Researcher: How can a small protein grip a surface where flexible, positively charged lysines surround a few prolines and a tryptophan? That is the problem this site poses on the type IV toxin-antitoxin system AbiEi family antitoxin domain-containing protein from Methylobacteriaceae.

The target sequence is: MKPLSHSVRAALRRKREGSVITAESLSKLGTRSAIDQTLSRLAAKGEIMRIARGAYVVPRKGEFGSFPPSAERVVRSMAKRMRKPIVPDGGVAANRFGLTTQQPIRRVYLTSGRSSSLALGSNPVELRHVPKWQTVLPGEPAGEAVRAMAYLGKEQAKEAASRLKERLEPSQWEKLNRIAPKLPKWVGSAIAEVELRG

Our starting minibinder, 87 residues long, is: SDEVRAFFEKVRKEFKSEKAKELAEELAKMMEDEMLAYFARFIVVIQDDDNEEKQEAFDEYVENNRDEFSKEELKKIKELFKELVKQ

Here is the predicted structure of the unmutated complex.
């Protein structure tokens, strides 16, 4: 039988940078133990990068070797494998909407799954557990609005909702209002109060 | 607040179970107007969901709002929800 590393390398060549690799994803190629050893050896050679226990990524190739892929690509791959949304931290959303001048320093993403830390370059990417309502509408401005409100907190909810109405496209504001009753009261009520005024 | 109470009464009158109507009336006496409106809107939003979706939404609603309701209110809300999914 050909070495398992040949089959694994062939599978990895079809993967884009930032693709997350686990022994489970390669289970058709061999035993769990053999695949784990092979991935560990490929990581030691720099052909893939270990980001957590049992998890690796396809690196970005450059002129001077392999480099960490973007956090966004890794997180997107991770979310697909977990079948759970992973979304940027609410501080990013609040800043994007102009609700704070604070620029995010740490690479934080939110998940309804377990918190973890991914070793990706010099600064880790943090996956932080949050209640499921904070992960609604991934990739949509209405979902980012929910995350911005969560980040700003209860004391700022009414002001944040008022400013979000001014900044969201009408269709996204409508979508936010449709989900508001399923959000925590302090969030949903702030949204509803602004809608009644306008 | 008259608008909130009227809205809730319209929602309550559409319940099929007399026990559900009684539980909802009791809730209306216990809750502040804002809380009552918020709960009523939740019921309306989930009304077309299947029972599995309703249960998931309700479990999240309780978890998300545990600190907004008293223990007695939560108990009554859970009793009402059980009646509504029987319909």
């Amino acid at each position: 039988m050909k070495p398992l590393s040949h089959s694994v390398r062939a599978a990895l060549r079809r993967k884009r940078e930032g693709s997350v690799i686990t022994a489970e994803s390669l289970s058709k190629l061999g035993t769990r133990s053999a695949i784990d050893q092979t991935l560990s050896r490929l990581a030691a050679k720099g052909e893939i990068m270990r980001i957590a226990r049992g998890a690796y990524v396809v690196p970005r190739k450059g002129e001077f070797g392999s480099f960490p892929p973007s956090a966004e690509r890794v997180v997107r791959s991770m979310a697909k494998r977990m079948r759970k949304p992973i979304v940027p931290d609410g501080g990013v959303a609040a800043n994007r909407f102009g609700l704070t001048t604070q620029q995010p320093i740490r690479r934080v993403y939110l998940t309804s799954g377990r918190s973890s830390s991914l070793a990706l370059g010099s600064n880790p990417v943090e996956l932080r557990h949050v209640p499921k309502w904070q992960t609604v509408l991934p990739g949509e401005p209405a979902g980012e609005a929910v995350r911005a409100m969560a980040y700003l907190g209860k004391e700022q909810a009414k002001e944040a909702a008022s400013r979000l109405k001014e900044r969201l496209e009408p269709s996204q504001w409508e979508k936010l209002n449709r989900i508001a009753p399923k959000l925590p009261k302090w969030v949903g009520s702030a949204i509803a109060e602004v809608e009644l005024r306008g | 607040s008259d608008e909130v109470r009227a809205f809730f009464e319209k929602v309550r009158k559409e319940f099929k179970s007399e026990k559900a109507k009684e539980l909802a009336e009791e809730l209306a006496k216990m809750m502040e107007d804002e809380m009552l409106a918020y709960f009523a809107r939740f019921i309306v939003v989930i009304q077309d969901d299947d029972n599995e979706e309703k249960q998931e939404a309700f479990d999240e609603y309780v978890e998300n709002n545990r600190d907004e309701f008293s223990k007695e209110e939560l108990k009554k809300i859970k009793e009402l929800f059980k009646e509504l999914v029987k319909q």

Modeller: All the structures and binding changes here are computational predictions, not observations. Residues numbered above 100 belong to the target, the rest to the binder. The binder's helix 3 lies along the stretch from Pro181 to Gly188, while helix 4 reaches Lys132, Trp133, Lys154, Pro184 and Lys185. We compare each variant with the incumbent, the best design so far.

Researcher: What does Glu60 to Trp do, in helix 4?

Modeller: It is predicted to be severely damaging. Glu60 lies against Lys132 and forms a salt bridge with it, whereas the variant has no reliable placement on the target. Losing the charge, adding a bulky ring, or both could explain that.

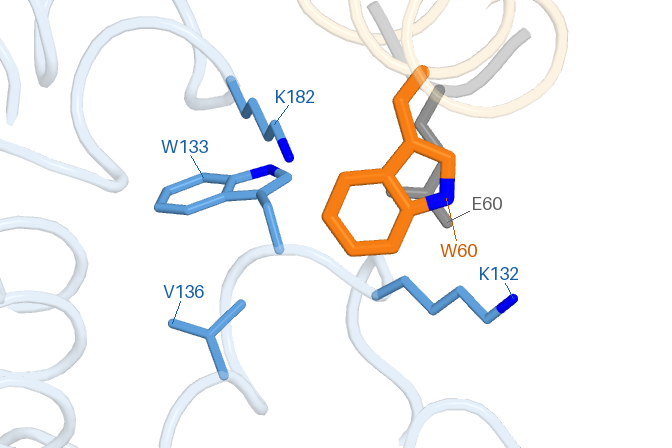
Glu60 to Trp near Lys132 and Trp133, with the old side chain gray, the new one orange and target residues blue. The close-ups each come from a single predicted structure, whose polar contacts are dashed; the text follows the consensus of the predictions, so the two can differ.

Researcher: And Phe7 to Glu, in helix 1?

Modeller: Predicted binding is stronger, and this becomes the incumbent. Neither residue makes lasting contact with the target, so the contacts leave the gain unexplained. Extra negative charge might suit a lysine-rich partner, but that is conjecture.

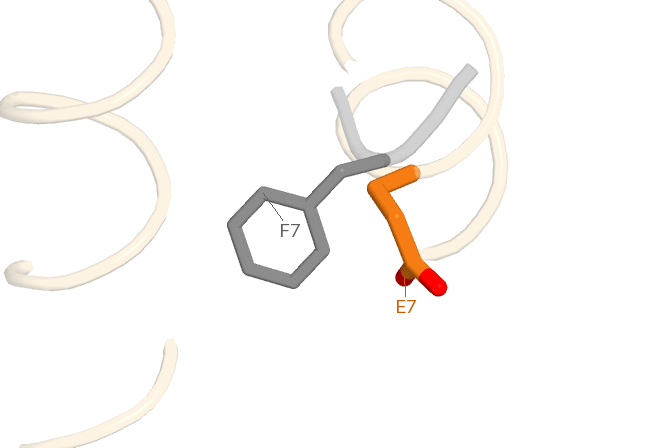
Phe7 to Glu, with no target residue near enough to draw.

Researcher: What about Asn64 to His, in helix 4?

Modeller: It is predicted to be tolerated, with no real gain, so Asn64 stays. Histidine keeps the contacts with Trp133 and Pro184, reaches Leu183 and hydrogen-bonds to the Lys182 backbone. Meanwhile Tyr38 loses touch with Pro181, which may offset those additions.

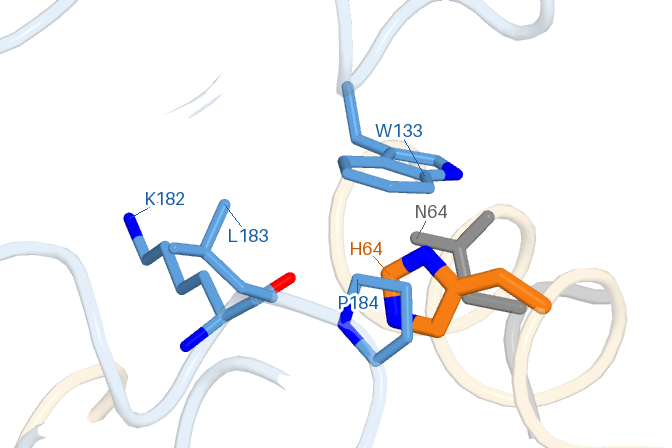
Asn64 to His beside Trp133, Lys182, Leu183 and Pro184.

Researcher: How does Tyr38 to Glu, in helix 3, fare with Gln55 to Leu, in helix 4?

Modeller: The pair scores far below the incumbent, and its position on the target is uncertain. Tyr38 rests on Pro181 and Lys185 and hydrogen-bonds to the Leu183 and Lys185 backbone, while Gln55 makes no regular contact. I suspect the lost ring, though the mutations are not separated.

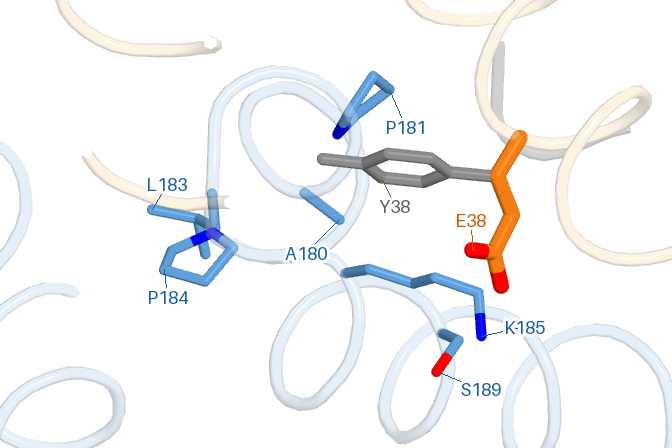
Tyr38 to Glu near Pro181, Leu183 and Lys185.

Researcher: Suppose Glu34 goes to Gln and Arg41 to Val, both in helix 3?

Modeller: Predicted affinity is lower. Neutral Gln34 gives up the salt bridge and contact with Lys185. Val41 still meets Pro181, but Phe42 slips off that proline and Val45 off Lys182. The missing charge pair is a plausible cause, though either mutation could contribute.

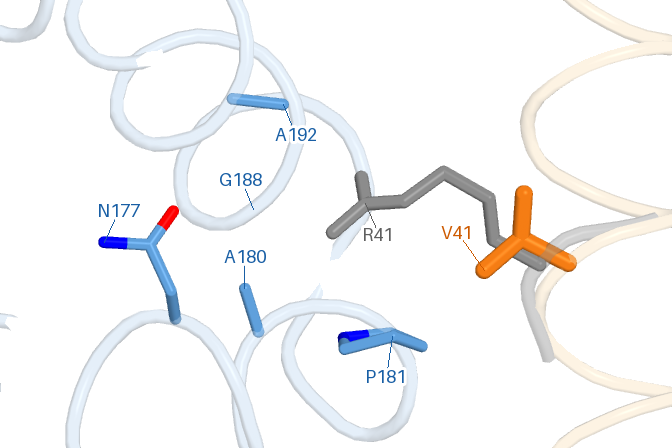
Arg41 to Val near Ala180, Pro181 and Gly188.

Researcher: What happens with Glu68 to Asp, in helix 4?

Modeller: That is predicted to be harmless, leaving the incumbent in place. Glu68 leans on Lys185, which the shorter aspartate only grazes, and Phe42 loses Pro181. Apparently neither close contact is essential here.

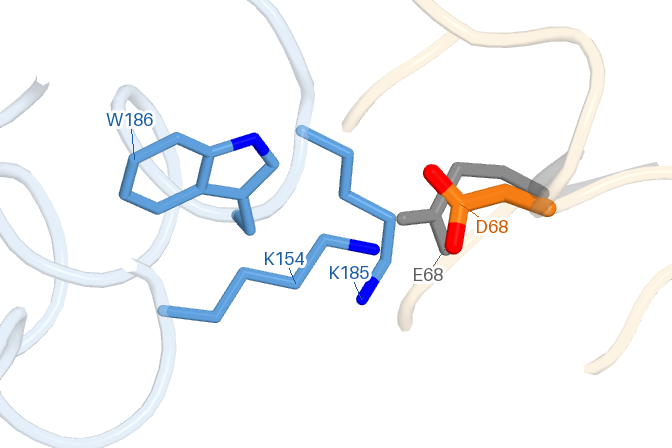
Glu68 to Asp near Lys154, Lys185 and Trp186.

Researcher: And Glu68 to Arg, together with Phe42 to Leu in helix 3?

Modeller: This is predicted to be very harmful, and no dependable complex emerges. The aromatic ring covering Pro181 and Lys182 is gone, and a positive charge replaces the acid beside Lys185. Poorer packing and repulsion are both reasonable suspects.

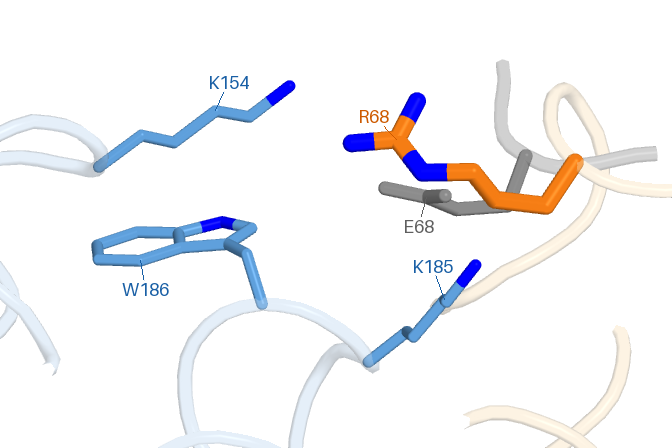
Glu68 to Arg near Lys154, Lys185 and Trp186.

Researcher: What about Tyr38 to His with Arg41 to Ile?

Modeller: Predicted binding is much weaker. Both new side chains still touch Pro181, and His38 also meets Lys185, but the tyrosine's backbone hydrogen bonds disappear. Glu34 gains a hydrogen bond to Ser189 and Glu68 a salt bridge to Lys185, evidently without compensating. The loss cannot be assigned to either mutation alone.

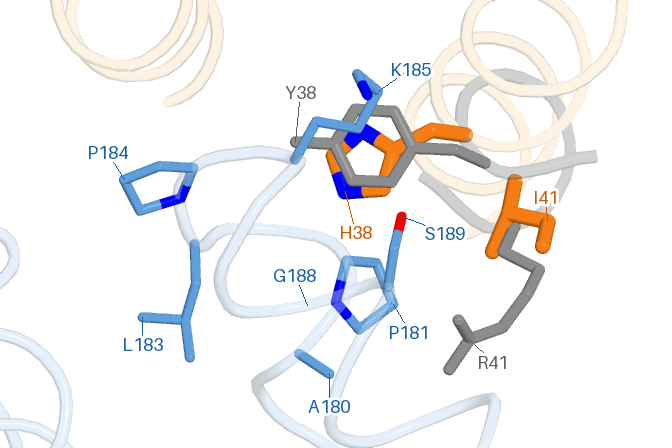
Tyr38 to His and Arg41 to Ile near Pro181, Leu183 and Lys185.

Researcher: How about Glu34 to Asp with Val45 to Ala, along helix 3?

Modeller: The variant scores above the incumbent and replaces it, keeping Glu7. Asp34 holds the Lys185 salt bridge with less packing, and Ala45 touches Pro181 but no longer Lys182. Phe42 also loses Pro181. Shorter side chains may let the helix settle more comfortably, although the contacts show no obvious source for the gain.

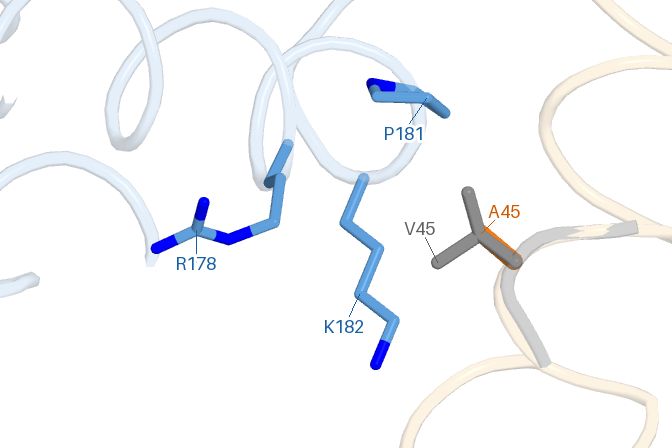
Val45 to Ala near Arg178, Pro181 and Lys182.

Researcher: What follows from Phe42 to Leu with Glu60 to Ala?

Modeller: Predicted affinity is far lower. Where the phenylalanine sits against Lys182, leucine only brushes it and Pro181. Ala60 cannot pair with Lys132, and Glu56 loses its bridge to that lysine too. Tyr38 trades its Lys185 backbone bond for bonds to Ala180 and Pro181, and Glu68 stops resting on Lys185. Weakening separate anchors probably shifts the whole interface.

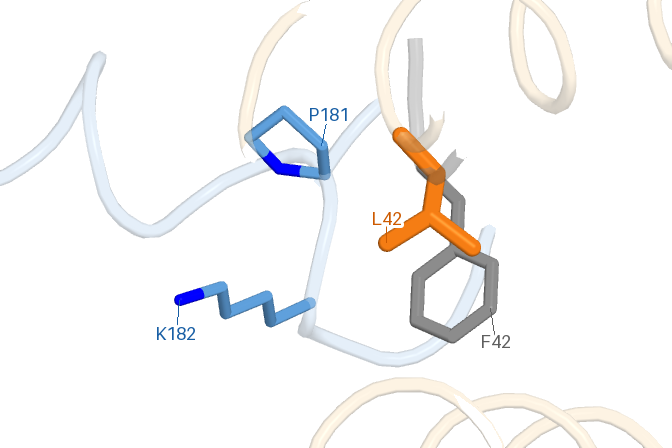
Phe42 to Leu beside Pro181 and Lys182.

Researcher: And Phe42 to Arg with Glu56 to Arg, the latter in helix 4?

Modeller: These are predicted to be highly damaging, with no convincing bound arrangement. Phe42 normally contacts Lys182, and Glu56 pairs with Lys132. Each mutation puts a positive charge where a target lysine lies, so repulsion is a likely explanation.

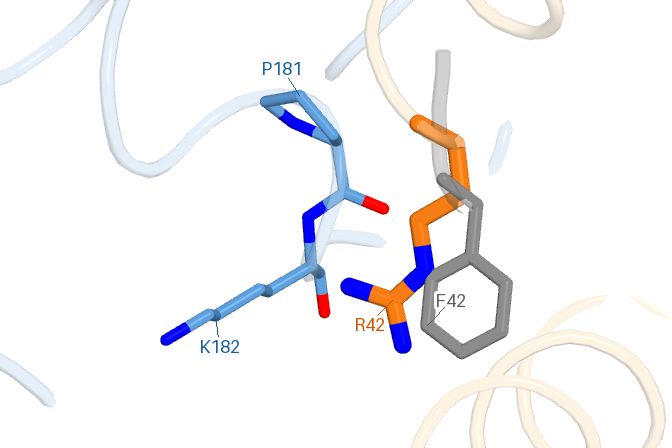
Phe42 to Arg beside Pro181 and Lys182.

Researcher: What does Ala45 to Trp do by itself?

Modeller: It scores far below the incumbent. Alanine's methyl group fits against Pro181, but with tryptophan the binder finds no trustworthy position. Since valine also fits here, I infer there is room for a small side chain but not a large indole.

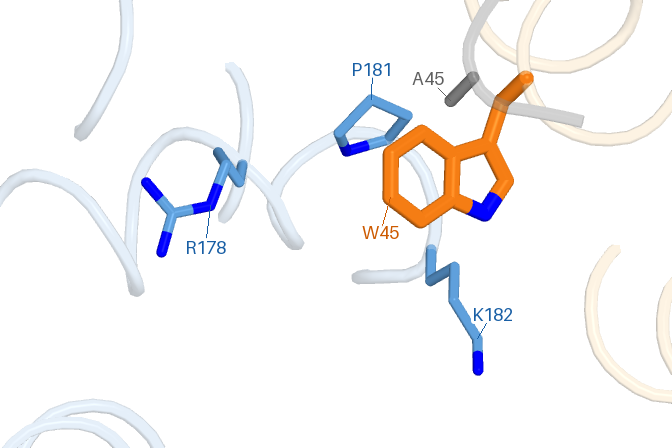
Ala45 to Trp near Arg178, Pro181 and Lys182.

Researcher: What about Tyr38 to His with Asn65 to Phe, in helix 4?

Modeller: Predicted binding is far weaker, and the docking is uncertain. In the incumbent, Tyr38 and Asn65 both hydrogen-bond to the Lys185 backbone, and the tyrosine also bonds to Leu183. Phenylalanine's side chain cannot replace the amide's bond, which may matter, but both positions change together.

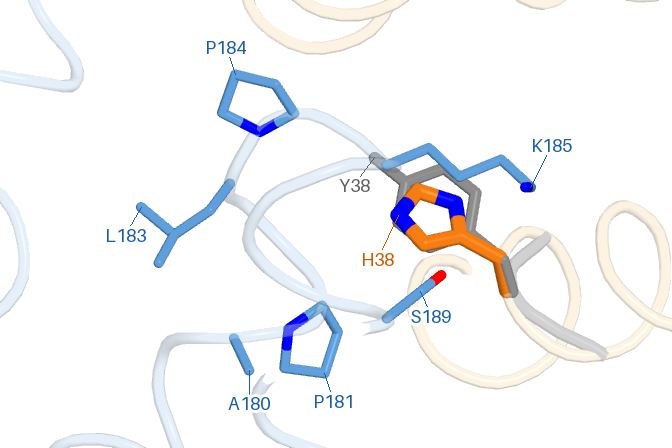
Tyr38 to His near Leu183, Pro184 and Lys185, with the variant laid onto the earlier design's pose.

Researcher: How do Met35 to Lys and Ala45 to Pro fare, both in helix 3?

Modeller: They are predicted to be harmful. Lys35 keeps methionine's contact with Lys185, but brings like charges together. Pro45 leaves Pro181 and may distort the helix, and Asp49, in the following loop, loses its salt bridge to Lys182. Tyr38 swaps its Lys185 backbone bond for one to Ala180, and new contacts with Gly188 and Trp186 do not appear to compensate.

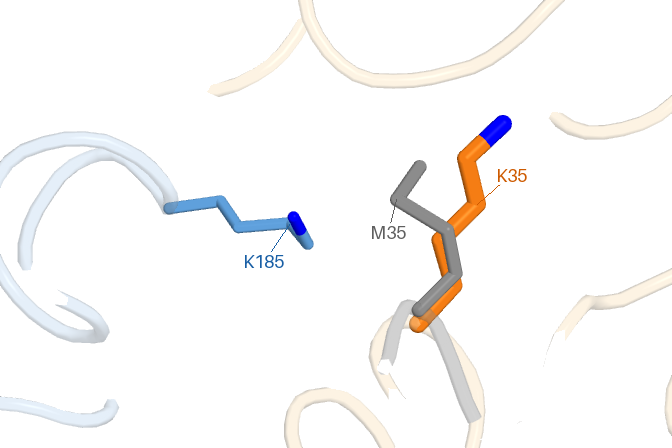
Met35 to Lys beside Lys185.

Researcher: And Tyr38 to Glu with Glu68 to Asn?

Modeller: Predicted affinity falls sharply, and no well-defined complex remains. The mutations remove the ring lying on Pro184 and Lys185, and the charge that in this incumbent pairs with Lys154. Both variants with Glu38 do badly, suggesting that an acid is a poor substitute for the ring even among lysines.

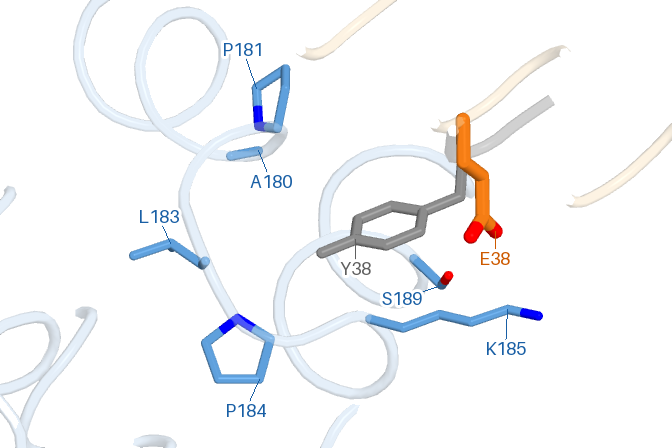
Tyr38 to Glu near Leu183, Pro184 and Lys185.

Researcher: What of Asp34 to Leu with Phe42 to Gln?

Modeller: The combination is predicted to be severely damaging, leaving the binding geometry unresolved. Leucine cannot form Asp34's salt bridge with Lys185, and glutamine offers Lys182 no aromatic face. Either loss could be responsible.

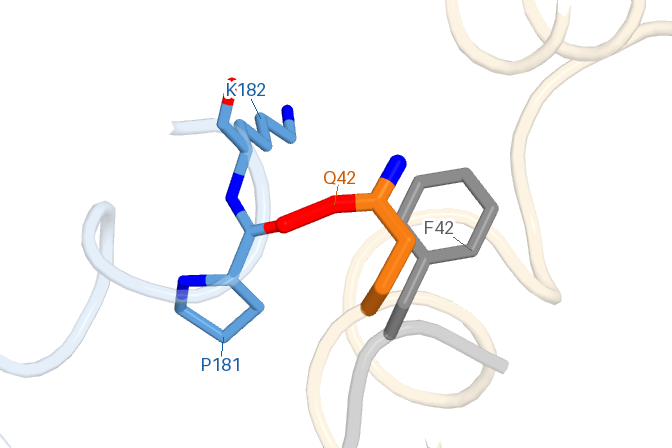
Phe42 to Gln beside Pro181 and Lys182.

Researcher: What happens with Tyr38 to His and Asn64 to Asp?

Modeller: This pair is predicted to be advantageous and becomes the incumbent. His38 lies against Pro181, Lys185 and Gly188, keeping the backbone bond to Leu183 but not Lys185. Asp64 retains Trp133 and releases Pro184, which Asn65 now touches. Asp34 gains packing with Lys185, and Glu68 gains a salt bridge to it. The added acid may suit the positive surface, though neither mutation is isolated. Histidine evidently can work at 38, so its earlier losses probably depend on the accompanying mutations or background.

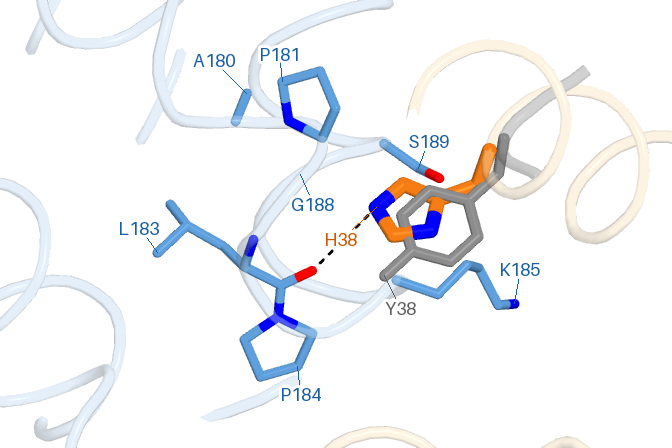
Tyr38 to His near Pro181, Leu183, Lys185 and Gly188.

Researcher: And Phe42 to Trp with Asn65 to Leu?

Modeller: That scores far below the incumbent, with no credible placement on the target. Leucine lacks the amide through which Asn65 bonds to the Lys185 backbone, and tryptophan may be too large for Phe42's place against Lys182.

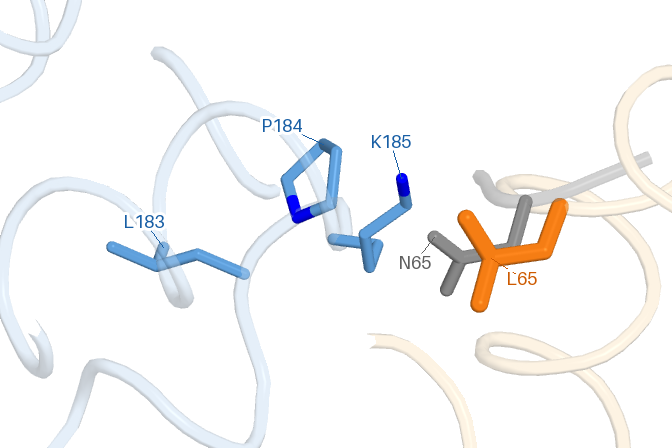
Asn65 to Leu near Leu183, Pro184 and Lys185, with the variant laid onto the earlier design's pose.

Researcher: Which design comes out best overall?

Modeller: The one carrying Phe7 to Glu, Glu34 to Asp, Tyr38 to His, Val45 to Ala and Asn64 to Asp. Its predicted binding is much stronger than the starting design's, and its interface is modelled with confidence.

Its sequence is: SDEVRAEFEKVRKEFKSEKAKELAEELAKMMEDDMLAHFARFIVAIQDDDNEEKQEAFDEYVEDNRDEFSKEELKKIKELFKELVKQ

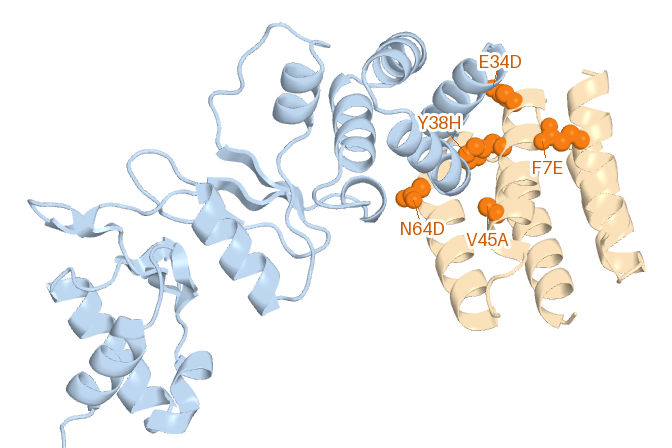
The whole final complex, with the target pale blue, the binder pale orange and side chains that differ from the start as orange spheres.

Researcher: So what does this target want from a binder?

Modeller: The predictions favor acids facing its lysines: Asp34 and Glu68 at Lys185, Asp49 at Lys182 and Glu60 at Lys132. Aspartate also serves at 68, and at 64 beside Trp133. Between these charges, they favor a ring at 38 that can hydrogen-bond to the backbone, either tyrosine or, in a suitable setting, histidine. They also favor Phe42 against Lys182, a small residue at 45 against Pro181, and Asn65 bonding to the Lys185 backbone, with Met35 and Arg41 completing the packing. The evidence for 42 and 65 comes only from paired mutations.

The predictions argue against tryptophan at 45 or 60 and, less directly, against positive charges facing the lysines, neutral replacements at 34, an acid at 38, proline in helix 3 and hydrophobic residues at 65.